A cysteine sits beside a tryptophan in a loop of the target, a DUF488 domain-containing protein from the Terrabacteria group. That loop and a neighbouring helix form the site for a nanobody, which we follow here through a series of mutations. Every structure and outcome below comes from a model, and none has been checked in the lab.

The target: MAHIQLKRVYTAAQREDGVRVLVDRLWPRGVVKGDGRVSCWLKEVAPTHELRRTFHRDHDFAAFARNYRTELSEREEAKEALRQLCALAKTVERVTLVFASKDEQHNNAVVLRNVLFKTCHL

The starting nanobody: QVQLVESGGSLVQPGGSLRLSCAASGRTDDINIAGWFRQAPGKEREFVAAIIIGGGKTNYADSAKGRFTLSRDNTKNTVYLQMNSLKPDDTAVYYCAAVIIKTDNPYNPMKFYWGQGTQVTVSS

Structure prediction before any mutation:
Amino acid sequence: MAHIQLKRVYTAAQREDGVRVLVDRLWPRGVVKGDGRVSCWLKEVAPTHELRRTFHRDHDFAAFARNYRTELSEREEAKEALRQLCALAKTVERVTLVFASKDEQHNNAVVLRNVLFKTCHL
Amino acid sequence: QVQLVESGGSLVQPGGSLRLSCAASGRTDDINIAGWFRQAPGKEREFVAAIIIGGGKTNYADSAKGRFTLSRDNTKNTVYLQMNSLKPDDTAVYYCAAVIIKTDNPYNPMKFYWGQGTQVTVSS
Repeated sequence: MAHIQLKRVYTAAQREDGVRVLVDRLWPRGVVKGDGRVSCWLKEVAPTHELRRTFHRDHDFAAFARNYRTELSEREEAKEALRQLCALAKTVERVTLVFASKDEQHNNAVVLRNVLFKTCHL
Repeated sequence: QVQLVESGGSLVQPGGSLRLSCAASGRTDDINIAGWFRQAPGKEREFVAAIIIGGGKTNYADSAKGRFTLSRDNTKNTVYLQMNSLKPDDTAVYYCAAVIIKTDNPYNPMKFYWGQGTQVTVSS
């Protein structure tokens, strides 16, 4: 679905990216604020530090995805951030979720996109 | 602070037309996106149309395409929704919305401002 894209944050911004939303809890090293690669940092939609550390230790993506979905449905800050992201996605042609992970298939942005599709009716 | 005031909601017959207005006041130069949402009784608020300020790009919900037109006053403080070929299913409270994106605030990077709404009723 082209409406929500996923890209590593390090890729050069393209006009067709629309609003590039950083969905990591930590600002990526080597990315200068204001250089256009991040339009909006939605830190509170990101997995908690504890969840990220657990995943880095055990590499269990299925458990990570389940726990991250639970955070998105139960933590007040994450719920509000998800509502904001959903509202933004409905008002622009494209949102690009940007992330730092080298693993483009097993990361928080992949999980978040699926949650958006299920809950926002984009 | 941004304040939004809608006007133009009315009772109209099916097939009729209405023009809704949204006047913005306050920190209006900071607005990045402006548009319209609607909410019918018992339903969730849904997107109707929006424009990205500066670029002029307009996005419409499928239910609005071809019938509704969003436009802006040259003063940049008022947006309009021209609604044509109205159907009973268009009956809802219509809300003006404005979005300010703050790239330097990771804890509250988007602020949404809403008007109080204006009622549109399409009925014979």

Numbering runs sequentially along each chain, with no antibody scheme. At the start, the nanobody's CDR3 lies against target residues Cys40 to Glu44 and the helix face carrying Gln84, Ala87 and Leu88. Its framework residues Phe37 and Phe47 meet target Thr91. Each trial mutates the nanobody and is compared with the baseline, the best design so far.

What happens when CDR3 gives up two aromatic rings, with p.Tyr107Gly + p.Phe112Asn?

Prediction: The modelled interaction gets much weaker, and the starting design remains the baseline. Tyr107 lies against target Lys43 and Glu44, hydrogen bonding to the lysine, while Phe112 covers target Gln84, Ala87 and Leu88. The mutant has no reliable docked position. Losing that much contact surface probably hurts, though either change could be responsible.

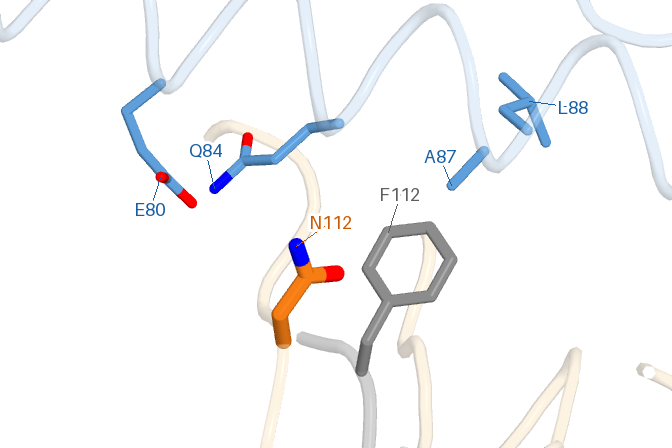
Close-up of p.Phe112Asn near target Gln84, Ala87 and Leu88, with the old side chain gray, the new one orange and target residues blue. Only one of the repeated predictions is pictured each time, with dashes for its possible hydrogen bonds; the text counts only contacts that most of the models share.

What about p.Ile52Glu in CDR2 + p.Thr103Val in CDR3?

Prediction: This design is predicted to bind much more tightly and becomes the baseline. Ile52 had no consistent contact, but Glu52 rests on target Val92 and hydrogen bonds to the backbone of Glu93. Thr103 only grazed target Ser39, whereas valine, with a methyl in place of the hydroxyl, nestles against Trp27, Val38 and Ser39. Nanobody Asn59 also engages target Thr91 and Val92. The benefit plausibly comes from gripping both ends of the site.

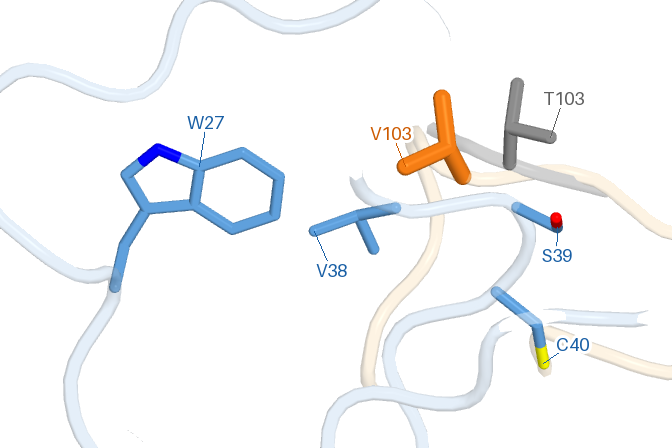
The p.Thr103Val mutation with target Trp27, Val38, Ser39 and Cys40.

How does p.Ala50Thr in CDR2 + p.Ile101Val in CDR3 fare?

Prediction: Modelled binding is far weaker, so the baseline stays. Thr50 keeps alanine's contact with target Thr91 and adds a hydrogen bond to its backbone, but nanobody Glu52 and Asn59 lose their bonds to the target backbone. Valine, one carbon shorter than isoleucine, still touches target Cys40 but no longer reaches Val19. One new hydrogen bond apparently cannot cover these losses.

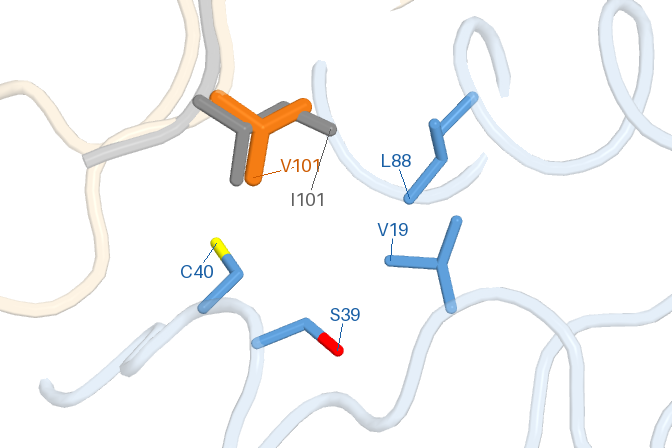
The p.Ile101Val mutation with target Val19, Ser39, Cys40 and Leu88.

What does p.Ile101Asn + p.Met110Ile do in CDR3?

Prediction: The pair greatly weakens the modelled interaction and is dropped. Asn101 hydrogen bonds to the backbone of target Ser39 but lets go of Val19. Met110 had spanned target Cys40, Leu42, Gln84 and Leu88, and Ile110 here touches only Cys40. A polar amide may sit poorly in this greasy patch, although the trial cannot separate the two mutations.

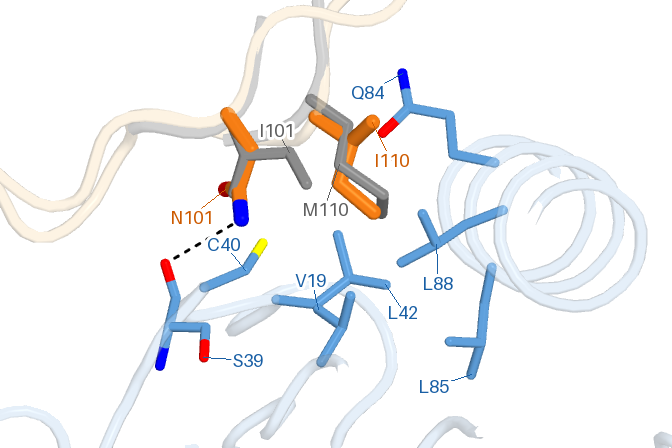
The p.Ile101Asn + p.Met110Ile pair with target Val19, Cys40, Leu42 and Leu88.

Where do smaller side chains lead, with p.Lys57Ser in CDR2 + p.Pro109Gly in CDR3?

Prediction: The modelled interaction gets stronger, giving a new baseline. Lys57 leaned on target Glu93, and serine's hydroxyl now hydrogen bonds to it. Gly109 gives up most of proline's contact with target Cys40, Trp41 and Leu42, while nanobody Val103 gains a backbone-to-backbone bond with target Ser39. Glycine's flexibility may let the loop settle differently.

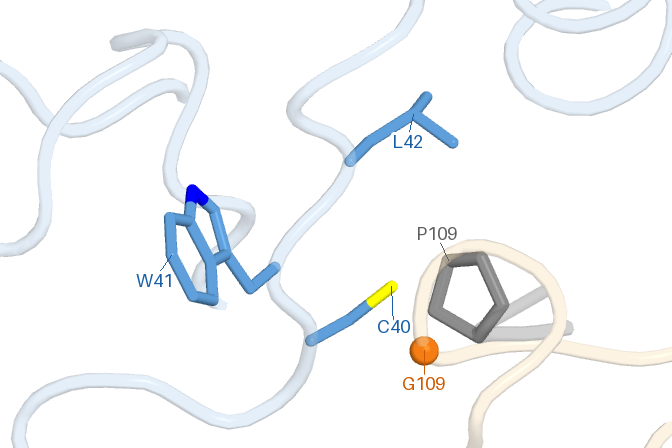
The p.Pro109Gly mutation with target Cys40, Trp41 and Leu42.

What follows from p.Glu52His + p.Gly109Leu?

Prediction: The mutant is expected to bind much more weakly, and the baseline holds. His52 only brushes target Val92 and lacks glutamate's bond to the Glu93 backbone. Nanobody Ile33 and Asn59 slip off target Val92 too. Leu109 finds no lasting contact where glycine grazed target Cys40 and Trp41, so its bulk seems to buy nothing.

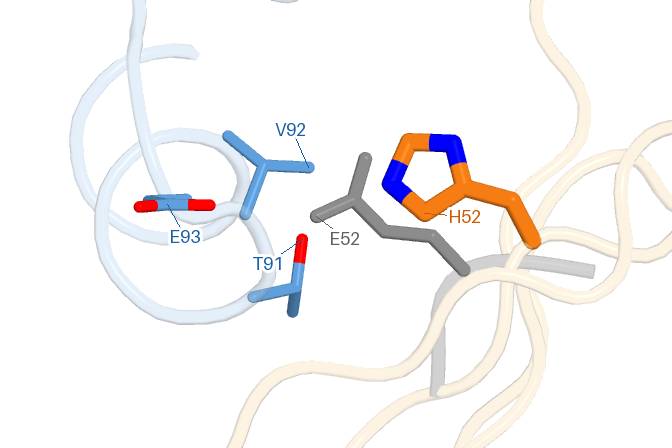
The p.Glu52His mutation with target Thr91, Val92 and Glu93.

How do two polar replacements, p.Ser57Asn + p.Ile101Ser, play out?

Prediction: Computed binding falls sharply, and neither is kept. Asn57 loses serine's hydrogen bond to target Glu93, and nanobody Glu52 loses its bond to that residue's backbone. Of isoleucine's target partners, Val19, Ser39 and Cys40, Ser101 retains only the cysteine. As with valine and asparagine, the side chain at 101 falls short of Val19.

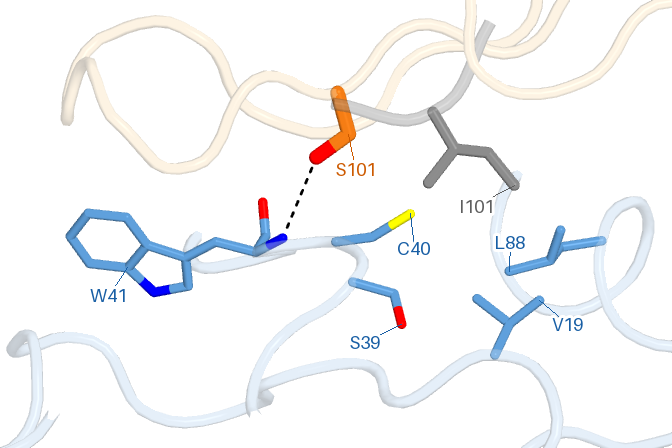
The p.Ile101Ser mutation with target Val19, Ser39, Cys40 and Leu88.

What if CDR3 gains a ring at one position and loses one at another, with p.Gly109Phe + p.Phe112Gln?

Prediction: The modelled interaction is far weaker, leaving the baseline unchanged. No dependable pose emerges, so the new contacts cannot be read. Phenylalanine may crowd the spot where Gly109 skims target Cys40 and Trp41, and glutamine is a polar substitute for a ring that covered target Ala87 and Leu88.

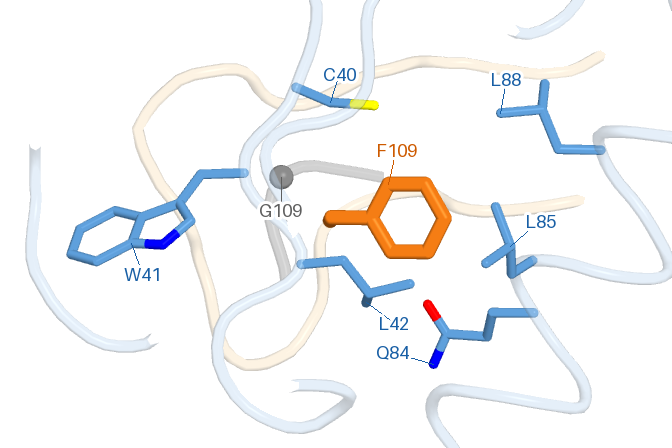
The p.Gly109Phe mutation with target Cys40, Trp41, Leu42 and Gln84.

And exchanging one hydrophobic shape for another, with p.Ile101Leu + p.Met110Ile?

Prediction: The design is predicted to bind more tightly and takes over as the baseline. Leu101 keeps target Val19 and Cys40 and trades Ser39 for Leu88. Ile110 keeps methionine's contacts with target Leu42, Gln84 and Leu88, adds Cys40 and Leu85, and bonds to Gln84 through its backbone. Nanobody Lys102 also pairs its backbone with that of target Trp41.

The same Ile110 made little contact alongside Asn101. That suggests its fit depends on its neighbours, though positions 57 and 109 have also changed since then.

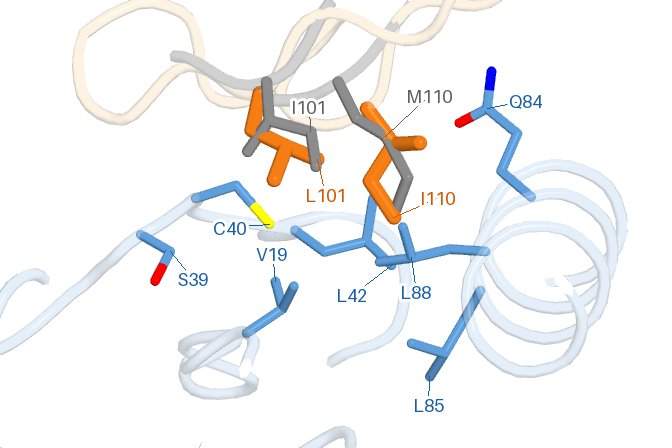
The p.Ile101Leu + p.Met110Ile pair with target Val19, Cys40, Leu42, Leu85 and Leu88.

What comes of p.Ile33His in CDR1 + p.Pro106Ile in CDR3?

Prediction: Modelled binding weakens, so we keep the baseline. His33 touches target Val92 as isoleucine did, but Ile106 abandons proline's contacts with target Trp41 and Lys43. Nanobody Phe37 and Ala50 also come off target Thr91. Proline's rigid ring may have helped shape CDR3.

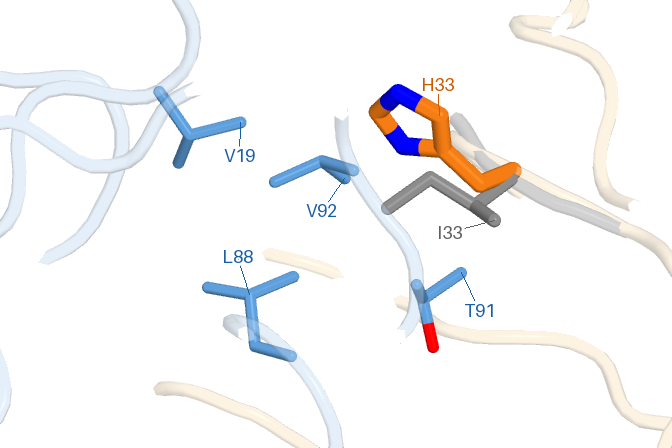
The p.Ile33His mutation with target Val19, Leu88, Thr91 and Val92.

What do two negative charges do, in p.Ser57Asp + p.Gly109Asp?

Prediction: They make the modelled interaction much weaker and are discarded. Serine's hydrogen bond gives way to a carboxylate close to target Glu93, where like charges probably repel. Asp109 makes more contact than glycine with target Cys40 and Trp41, and bonds to the tryptophan's backbone. However, nanobody Lys102 and Pro106 both lose their hold on that tryptophan.

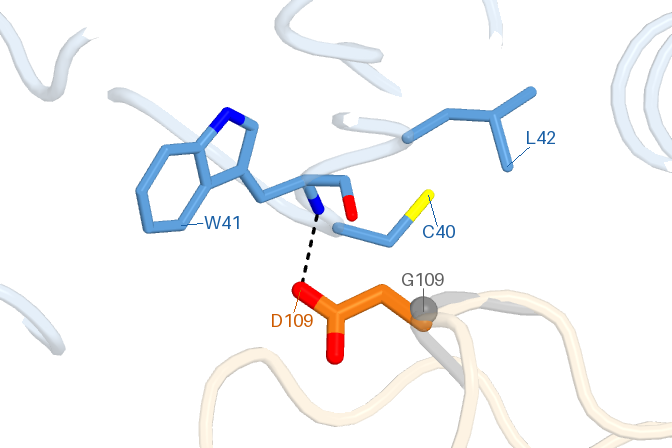
The p.Gly109Asp mutation with target Cys40, Trp41 and Leu42.

How about two glutamates in CDR3, p.Asp104Glu + p.Gly109Glu?

Prediction: Weaker binding is expected, and the baseline stands. Asp104 was just within reach of target Lys33, but the longer Glu104 has no regular partner. Glu109 only skims target Trp41, Leu42 and Gln84, while nanobody Pro106 and Tyr107 lose target Lys43 and Glu44, respectively. Neither glutamate finds a salt bridge that might offset this.

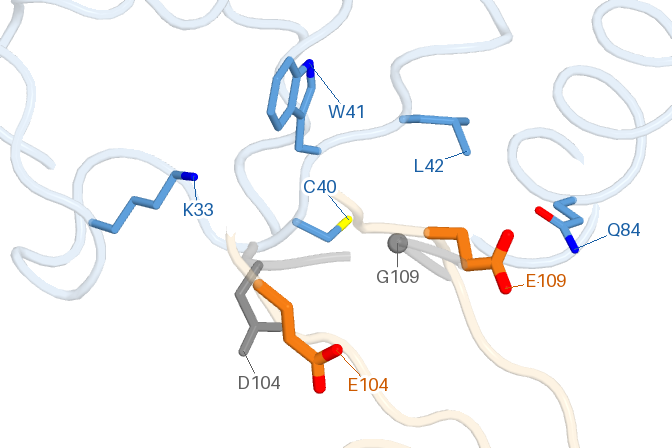
The p.Asp104Glu + p.Gly109Glu pair with target Lys33, Trp41, Leu42 and Gln84.

What is the effect of p.Val99Asn + p.Ile110Val, both in CDR3?

Prediction: Predicted affinity drops steeply, and the pair is set aside. Asn99 barely reaches target Leu88, just like the valine before it. Val110 keeps target Leu42, Gln84 and Leu88 but loses Cys40, Leu85 and the backbone bond to Gln84. An underfilled hydrophobic patch is a plausible cause, as is a polar group at its rim.

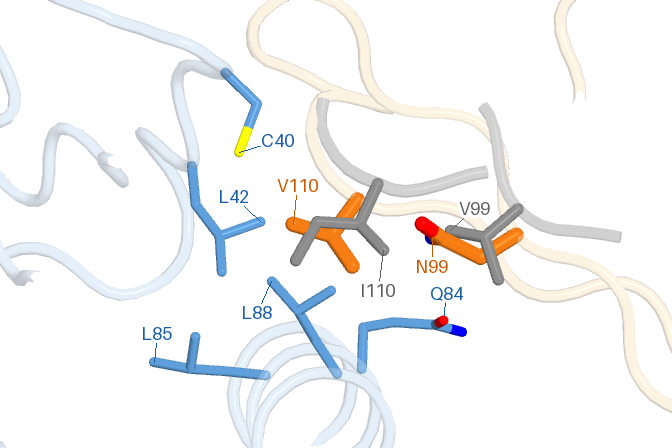
The p.Val99Asn + p.Ile110Val pair with target Cys40, Leu42, Leu85 and Leu88.

How does the loop take p.Val103Asp + p.Gly109Trp?

Prediction: The mutant is predicted to bind more weakly and does not replace the baseline. Charged Asp103 leaves valine's place against target Trp27, Lys33 and Val38. The large Trp109 reaches target Trp27, Lys33, Cys40 and Trp41, far more than glycine did. Yet nanobody Lys102 and Pro106 again lose target Trp41, so the added surface appears to displace existing contacts.

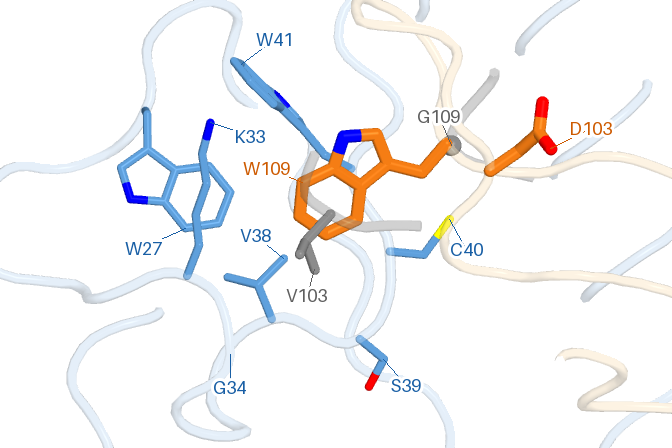
The p.Val103Asp + p.Gly109Trp pair with target Trp27, Lys33, Val38 and Trp41.

What happens when a hydroxyl moves between rings, in p.Tyr107Phe + p.Phe112Tyr?

Prediction: The modelled interaction gets weaker, so both original rings stay. Phe107 rests on target Glu44 as tyrosine did. Tyr112 remains on target Ala87 and adds hydrogen bonds to Thr91 and the backbones of Ala87 and Leu88. Meanwhile nanobody Ala50 loses target Thr91, and Glu52 loses Val92 and Glu93. The new bonds may come at the price of shifting CDR2.

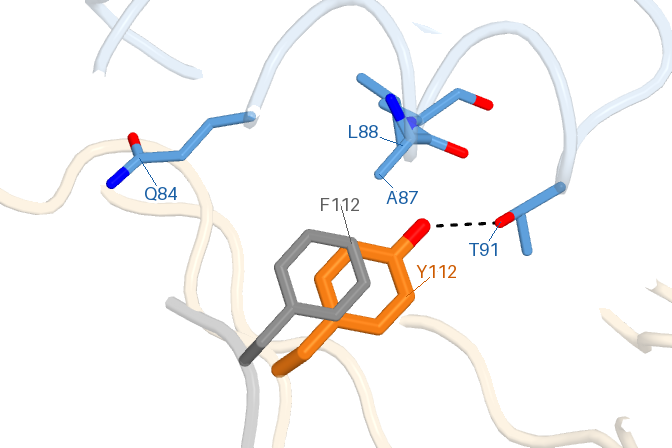
The p.Phe112Tyr mutation with target Gln84, Ala87, Leu88 and Thr91.

What about a pair of opposite charges, p.Leu101Asp + p.Tyr107Arg?

Prediction: Much weaker binding is computed, and the baseline is retained. The model cannot place this mutant with confidence. Arginine might seem a match for target Glu44, which Tyr107 touches, but aspartate would put a charge where leucine meets target Val19, Cys40 and Leu88. Burying a carboxylate there is likely to be costly.

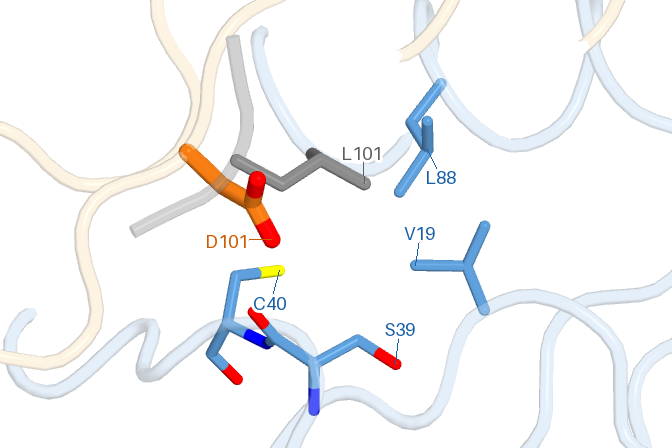
The p.Leu101Asp mutation with target Val19, Ser39, Cys40 and Leu88.

Where does p.Ser57Asp + p.Phe112Leu take the design?

Prediction: It is expected to bind far more weakly, so neither mutation carries forward. Asp57 gives up serine's bond to target Glu93 and only grazes Arg15, perhaps pushed away by the like charge. Leu112 touches target Leu88 and Thr91 as well as phenylalanine's partner Ala87. But nanobody Phe47, Ala50 and Glu52 lose target Lys90, Thr91 and Val92, respectively.

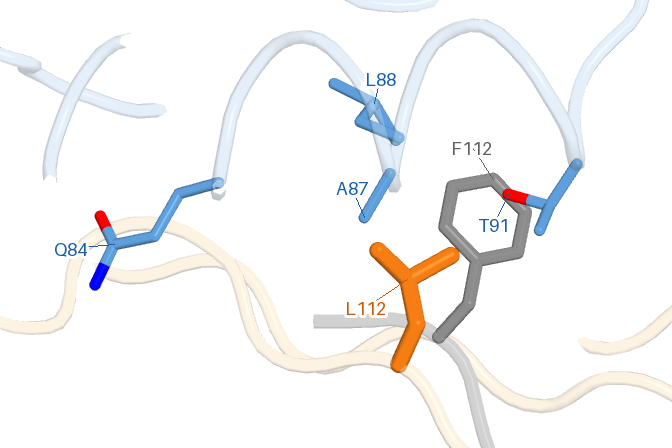
The p.Phe112Leu mutation with target Ala87, Leu88 and Thr91, with the old nanobody overlaid on the new pose.

What does CDR3 make of p.Val99Ile + p.Asn105Pro?

Prediction: The modelled interaction strengthens, and this becomes the baseline. Val99 hardly touched target Leu88, while the longer Ile99 presses on Thr91. Pro105 turns asparagine's glancing contact with target Trp41 into a firm one. Nanobody Asp104 forms a salt bridge with target Lys33, and Asn108 bonds to the target's Trp41 backbone, although nanobody Pro106 and Tyr107 lose contacts. Proline may hold the loop in a shape that suits these new pairings.

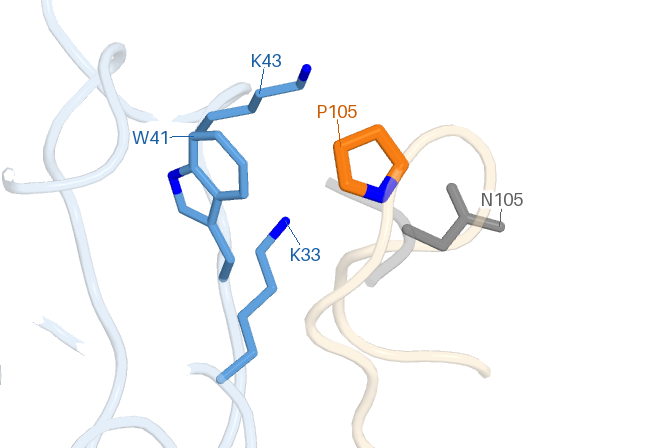
The p.Asn105Pro mutation with target Lys33, Trp41 and Lys43.

That design is the best overall, with a confidently modelled interface and much tighter predicted binding than the start. It carries p.Ile52Glu + p.Lys57Ser + p.Val99Ile + p.Ile101Leu + p.Thr103Val + p.Asn105Pro + p.Pro109Gly + p.Met110Ile.

Its sequence: QVQLVESGGSLVQPGGSLRLSCAASGRTDDINIAGWFRQAPGKEREFVAAIEIGGGSTNYADSAKGRFTLSRDNTKNTVYLQMNSLKPDDTAVYYCAAIILKVDPPYNGIKFYWGQGTQVTVSS

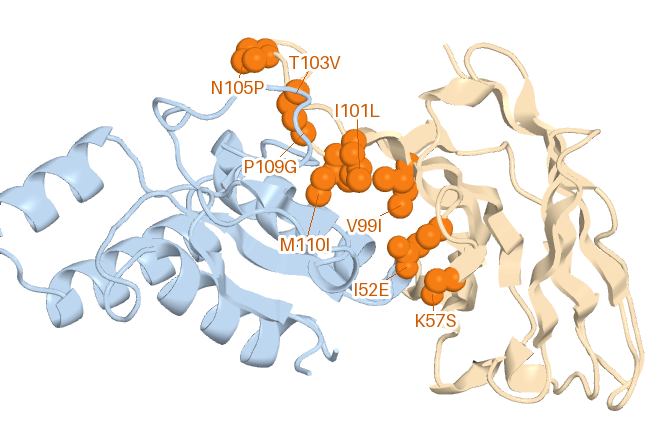
The final complex, with the target pale blue, the nanobody pale orange and side chains that differ from the start as orange spheres.

So what does this target want? Because mutations came in pairs, the evidence for any single position is indirect. At the centre, the predictions favor well-fitted aliphatic side chains: nanobody Leu101 and Ile110 filling the patch around target Val19, Cys40, Leu42, Leu85 and Leu88. Along the target loop, they favor nanobody Val103 against Trp27 and Val38, Pro105 on Trp41, and Asp104 paired with Lys33. Glycine suits position 109, where its backbone, like that of nanobody Lys102, bonds to the backbone of target Trp41.

Around the helix end, they favor nanobody Phe112 on target Ala87, with Phe37, Phe47, Ala50 and Ile99 gathered at target Thr91. Nanobody Glu52, Ser57 and Asn59 supply hydrogen bonds to the target's Thr91 to Glu93 stretch. Glu52 is accepted despite the nearby charge of Glu93, perhaps because it bonds to the backbone.

The predictions argue against shorter or polar residues at 101, trimming 110 to valine, aspartate at 57 or 103, adding a side chain to Gly109, and replacing Phe112. They also warn against judging a mutation by its own new contacts, since several designs gain a hydrogen bond in one place while losing their grip in another.